# Nanobody mutations at a loop-rich surface of SSC5D

A surface built largely of loops poses a mixed chemical problem. Exposed backbone groups need hydrogen-bond partners to replace water, while the nonpolar side chains among them need close-fitting cover. The target here, soluble scavenger receptor cysteine-rich domain-containing protein SSC5D from Branchiostoma floridae, offers such a surface to a 123-residue nanobody. All structures and binding effects described below come from prediction, and none has been measured.

Target sequence: MICCLGTVRLVGGNSEFEGRVEINRGGVWGTICDGNWGIEEAQVVCREIGHGGAVAAFGSAHYSQGSGTIWLNNVDCAGNEDSLSTCPLLSDVTNTCTHADDAGVQCRGW

Starting nanobody: QVQLQESGGGLVQAGGSLRLSCAASGQTSGIYAMGWFRQAPGKEREFVALIILSDGSTYYADSVQGRFTISRDNAETTVYLQMNSLKPEDTAVYYCAAIYPLSERSNEFTFYWGQGTQVTVSS

Numbering is sequential along each chain and follows no antibody scheme. Every mutation is in the nanobody, and each variant is built on and compared with the current lead, initially the starting design.

At the outset, CDR3 lies against target Arg25, Trp71 and the stretch from Leu84 to Ser91. CDR1 also reaches Trp71, CDR2 meets target Gly68 and Thr69, and framework residues Phe37 and Phe47 cover target Val28.

## CDR3 and CDR2 around target Arg25, Thr69 and Leu89

The first variant pairs R105Y with F109L in CDR3. Arg105 hydrogen-bonds to target Ser91 and, backbone to backbone, to Leu89, while Phe109 rests against target Arg25 and Trp71. The calculation disfavors the pair. No reliable binding geometry emerges, so the new contacts are unknown and the loss cannot be assigned to either mutation.

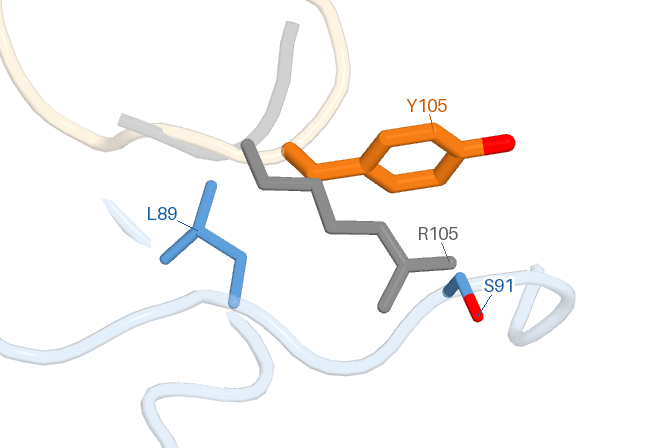
R105Y near target Leu89 and Ser91, with the old side chain in gray, the new one in orange and target residues in blue. Here and below, any dashes link polar atoms that lie close in one sampled model; the description keeps to bonds found in a majority of the models.

F111R replaces a CDR3 ring that lies against target Arg25 and Gly26. It is predicted to destabilize the complex severely, and the model cannot place the nanobody with confidence. Losing a flat nonpolar surface is a likely cause, perhaps compounded by a positive charge next to Arg25.

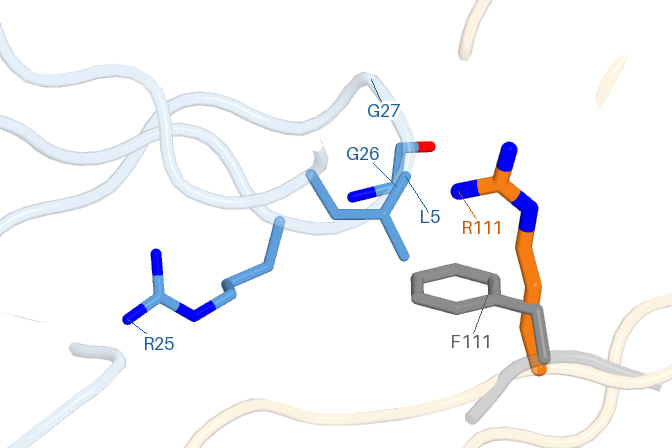
F111R laid onto the earlier design's pose, with target Leu5, Arg25, Gly26 and Gly27.

In CDR2, I52V shortens a side chain that only grazes target Thr69, and Y59L removes a ring that covers target Gly68 and Thr69. This variant is much less likely to bind, by the model, and its position on the target is uncertain. Tyr59 had the more substantial contact, making its loss the more plausible cause, although neither change is isolated.

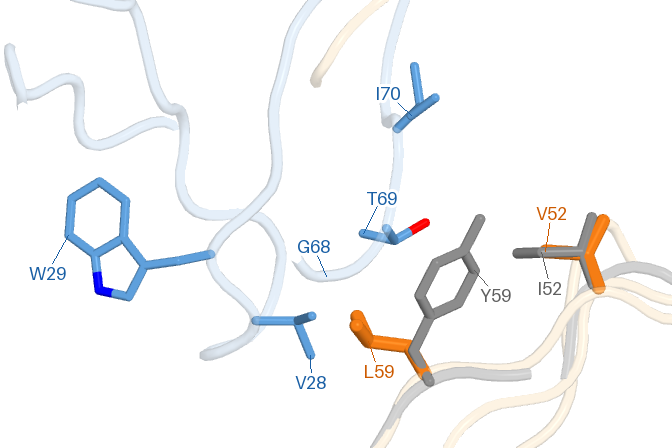
Y59L and I52V laid onto the earlier design's pose, with target Val28, Trp29, Gly68, Thr69 and Ile70.

S103D and R105N alter CDR3, where Ser103 has no persistent partner and Arg105 bonds to target Leu89 and Ser91. Predicted affinity is essentially unchanged, and the starting design remains the current lead. Asp103 makes no lasting contact, while Asn105 keeps the backbone bond to Leu89 but not the bond to Ser91. The arginine side chain therefore appears dispensable.

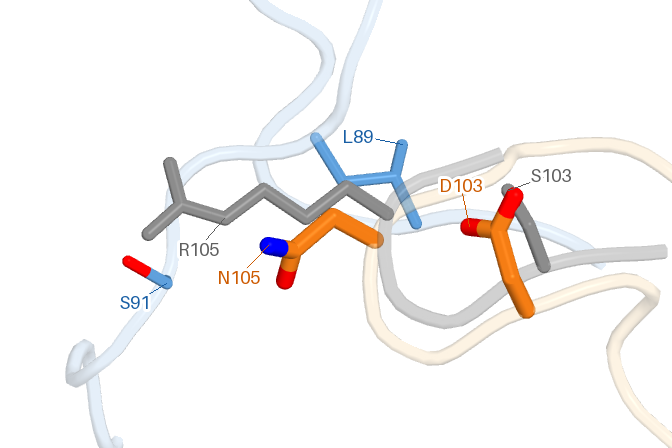
R105N and S103D, with target Leu89 and Ser91.

The next variant combines I52Q, at the light contact with target Thr69, and N107Y in CDR3. Asn107 nestles among target Leu72, Ser85 and Leu89, hydrogen-bonding to Arg25 and to the backbone of Leu84 and Cys87. The pair is expected to reduce affinity sharply, and no dependable complex is obtained. A compact amide both donates and accepts hydrogen bonds, and a bulky phenol probably cannot reproduce that network in the same space. Gln52 may also contribute.

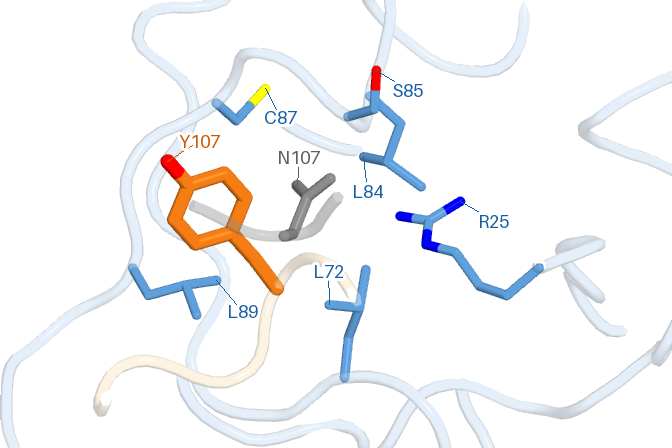
N107Y, with target Arg25, Leu72, Leu84, Ser85, Cys87 and Leu89.

## CDR1 and CDR2 near target Trp71 and Asn95

A33M lengthens a CDR1 residue that makes no regular contact with the target. The calculation favors it, and the variant becomes the current lead. Met33 reaches target Trp71 as nanobody Tyr32 gives up its contact with that ring. In CDR3, Glu108 now leans on target Arg25 and Phe109 on Leu72. The flexible, nonpolar methionine probably fills space beside the indole that alanine leaves empty.

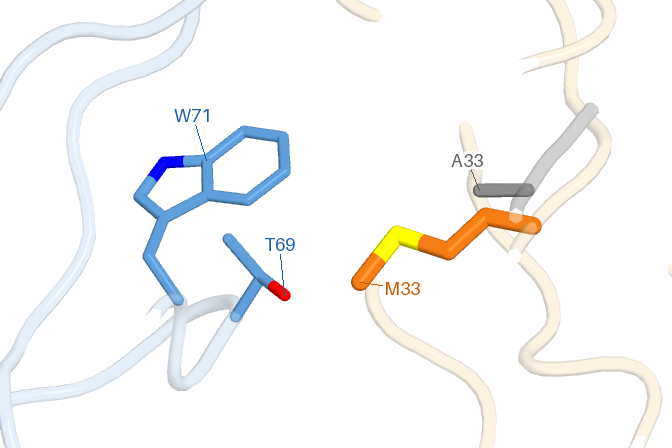
A33M, with target Thr69 and Trp71.

L53W and D55N change CDR2 residues that both lack a consistent partner on the target. Together they are predicted to stabilize the complex, and both are carried forward. Asn55 hydrogen-bonds to the backbone of target Asn95, whereas Trp53 remains unengaged. An amide can donate to a backbone carbonyl where a carboxylate cannot, which offers an explanation without excluding an indirect role for Trp53.

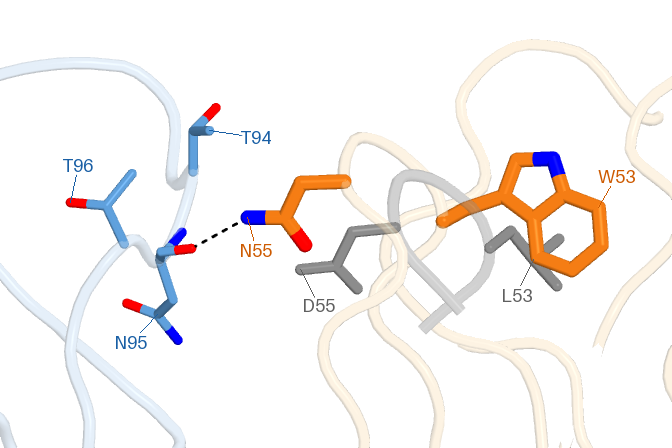
D55N and L53W, with target Thr94, Asn95 and Thr96.

S57A removes the hydroxyl from another CDR2 residue with no sustained target contact. The mutation is expected to enhance affinity and joins the current lead. Ala57 has no persistent partner at this stage either, although nanobody Tyr32 gains a contact with target Thr94. The contacts do not clearly explain the improvement.

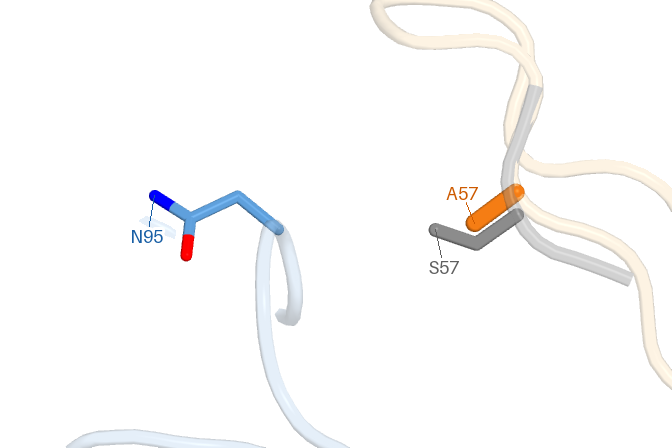
S57A, with target Asn95.

## The target segment from Gly68 to Leu72

One variant brings together I52Y, R105Y, F109L and T110E. In the current lead, Ile52 brushes target Thr94, and Arg105 bonds to the backbone of target Leu89 and Leu90 while lying against the latter. Phe109 covers target Arg25, Trp71 and Leu72, and Thr110 is unengaged. The combination is more likely to bind, by the model, and all four mutations are retained.

Tyr52 hydrogen-bonds to the backbone of target Ile70 and Trp71. Tyr105 merely skims target Thr86, Leu109 keeps Arg25 and Trp71, and Glu110 finds no partner. Nanobody Asn107 gains a backbone bond to target Ser85 and loses the one from its backbone to Arg25, while Tyr32 leaves target Val93 and Thr94. Because R105Y and F109L were disfavored earlier, Tyr52 is an attractive explanation, but the background differs and no mutation is isolated.

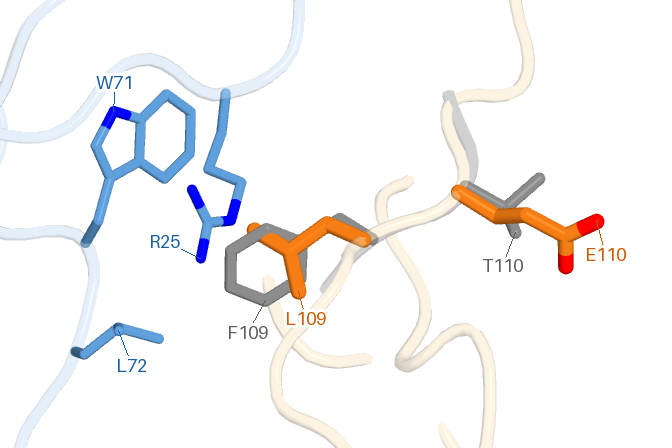
F109L and T110E, with target Arg25, Trp71 and Leu72.

Y52L removes the phenol that bonds to target Ile70 and Trp71, and the accompanying L109W enlarges the side chain against Arg25 and Trp71. The calculation strongly disfavors this variant. Leu52 falls out of contact and the nanobody shifts. Trp109 keeps the old partners, reaches target Val93 and bonds to the Trp71 backbone, but nanobody Met33 moves from Trp71 to Thr69, and Tyr32 transfers its backbone-directed bond from Trp71 to Ile70. The missing hydroxyl, the larger ring or both may force a poorer fit despite the new contacts.

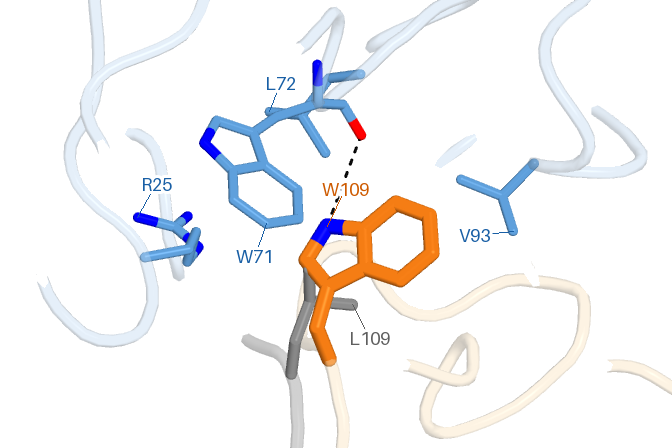
L109W, with target Arg25, Trp71, Leu72 and Val93.

Y59S truncates a CDR2 residue that now lies across target Thr69 and Ile70 and hydrogen-bonds to the Cys97 backbone. A large destabilization is predicted. Ser59 makes only glancing contact with target Gly68, and nanobody Tyr52 loses its bond to Trp71. Serine keeps a hydroxyl but lacks the ring's surface and reach. Taken with the earlier Y59L variant, this suggests that neither a small polar group nor an aliphatic one replaces tyrosine here.

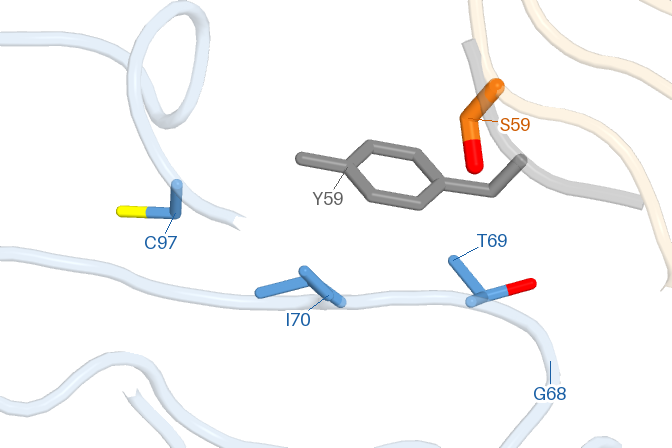
Y59S, with target Gly68, Thr69, Ile70 and Cys97.

Y52Q is paired with N55D, changing the tyrosine bonded to target Ile70 and Trp71 and an asparagine that now only brushes target Asn95 and Thr96. These mutations are expected to reduce affinity. Neither new side chain holds a target contact, and nanobody Tyr59 loses its bond to Cys97, though Ser106 gains one to the backbone of target Ser85. Glutamine may be unable to reach as tyrosine does, and the two CDR2 tyrosines may steady each other. The restored charge at position 55 could add to the loss.

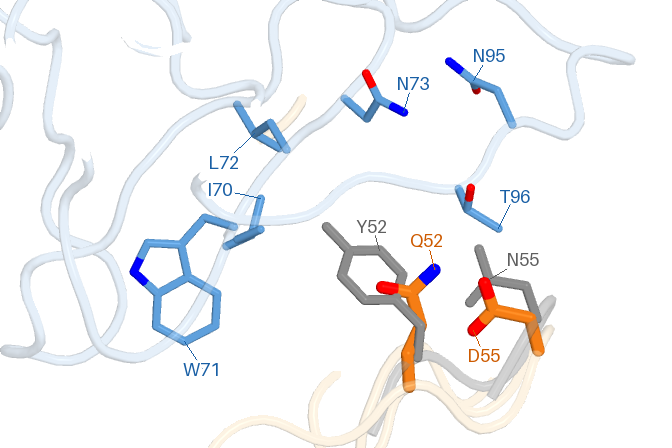
Y52Q and N55D, with target Ile70, Trp71, Leu72, Asn73, Asn95 and Thr96.

## CDR3 and its neighbors between target Leu89 and Arg25

Y100F deletes the hydroxyl of a CDR3 residue that has no regular target contact. The calculation is indifferent to the change, so the current lead keeps Tyr100. Phe100 is likewise unengaged, suggesting that the hydroxyl matters little. A new contact between nanobody Tyr32 and target Leu89 brings no evident benefit.

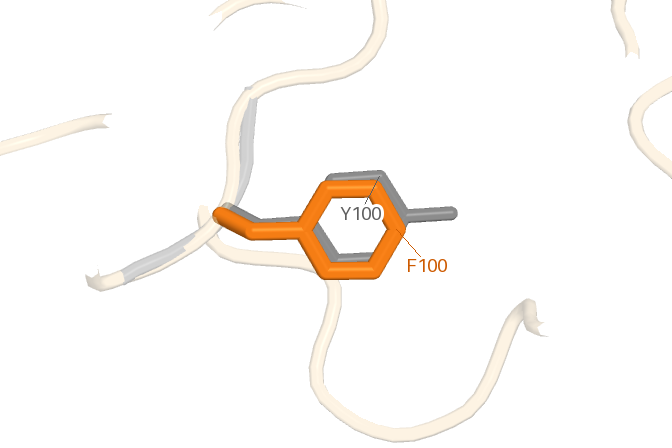
Y100F, with no target residue close enough to be drawn.

P101L and L102V modify adjacent CDR3 residues, neither of which maintains contact with the target. The pair is predicted to stabilize the complex and enters the current lead. Leu101 and nanobody Tyr32 both meet target Leu89, while Val102 stays unengaged. Nanobody Asn107 recovers its backbone's bond to target Arg25 and adds a backbone-to-backbone bond with Cys87. Leucine against leucine buries nonpolar surface, and removing proline may let the loop settle, though Val102 could share in the effect.

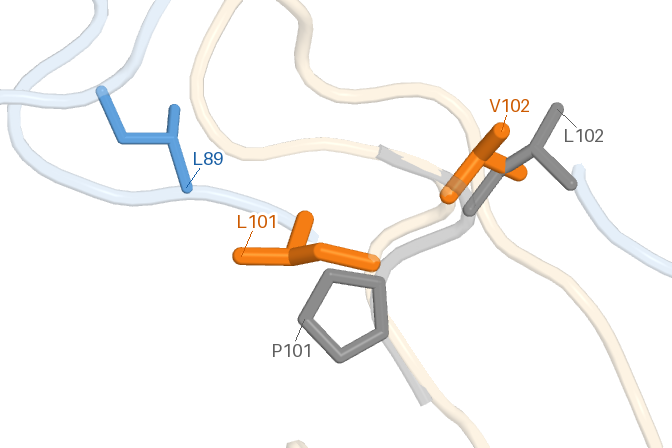
P101L and L102V, with target Leu89.

Y32V, Y52L, Y105I and E108Y together span all the CDRs. Tyr32 bonds to the backbone of target Trp71 and touches Leu89, and Tyr52 bonds to Ile70 and Trp71. Tyr105 skirts target Thr86 through Pro88, while Glu108 rests on Ser85. By the model, binding becomes far less likely, and no trustworthy arrangement is found. Valine and leucine side chains cannot form the lost hydrogen bonds, a plausible cause, but the CDR3 mutations may also matter.

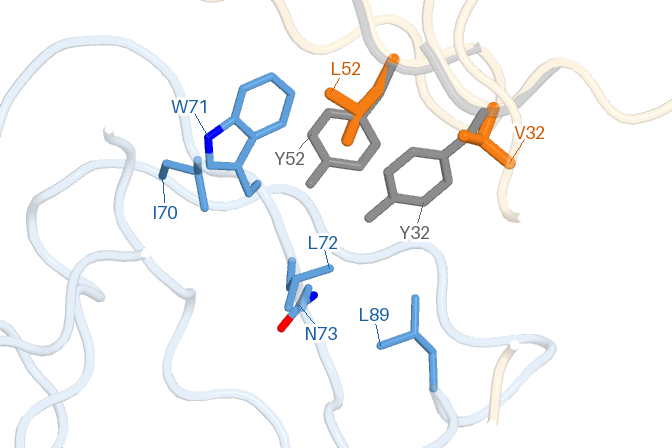
Y52L and Y32V laid onto the earlier design's pose, with target Ile70, Trp71, Leu72, Asn73 and Leu89.

F111S replaces the ring that now spans target Arg25, Gly26 and Trp71. The calculation disfavors the mutation, and the current lead stands. Ser111 keeps none of those contacts. Since arginine also fared poorly here, the position seems to need a broad nonpolar face.

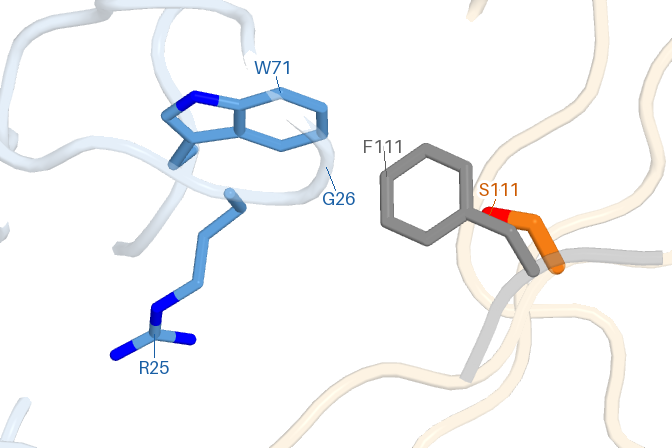
F111S, with target Arg25, Gly26 and Trp71.

## The assembled interface

The best design is the variant that introduced P101L and L102V, which also carries A33M, I52Y, L53W, D55N, S57A, R105Y, F109L and T110E. Its interface is confidently modelled, and it is predicted to bind far better than the starting nanobody.

Final nanobody: QVQLQESGGGLVQAGGSLRLSCAASGQTSGIYMMGWFRQAPGKEREFVALIYWSNGATYYADSVQGRFTISRDNAETTVYLQMNSLKPEDTAVYYCAAIYLVSEYSNELEFYWGQGTQVTVSS

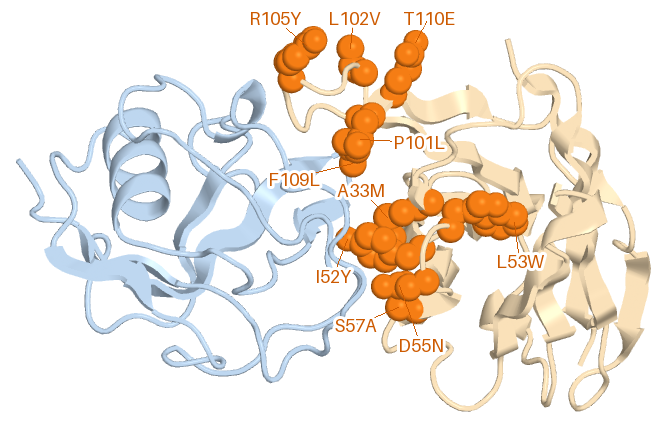
The whole final complex, with the target in pale blue, the nanobody in pale orange and side chains that differ from the start as orange spheres.

The predictions favor nonpolar cover for target Trp71, supplied by nanobody Met33, Leu50, Ile99, Leu109 and Phe111, with the last two also shielding Arg25. Leu101 covers target Leu89, and framework Phe37 and Phe47, never varied, cover Val28. For the target's exposed backbone, they favor tyrosines at nanobody positions 32, 52 and 59 and a compact amide at 107, although the evidence for 32, 52 and 107 comes from combined mutations. Neutral Asn55 and small Ala57 appear to suit the edge at target Thr96, while positions 100, 103 and 105 seem more tolerant.

The same predictions argue against small polar or positively charged side chains at 111 and against removing the ring at 59. More tentatively, they discourage replacing Tyr52, restoring an acid at 55, or introducing tyrosine at 107 or tryptophan at 109.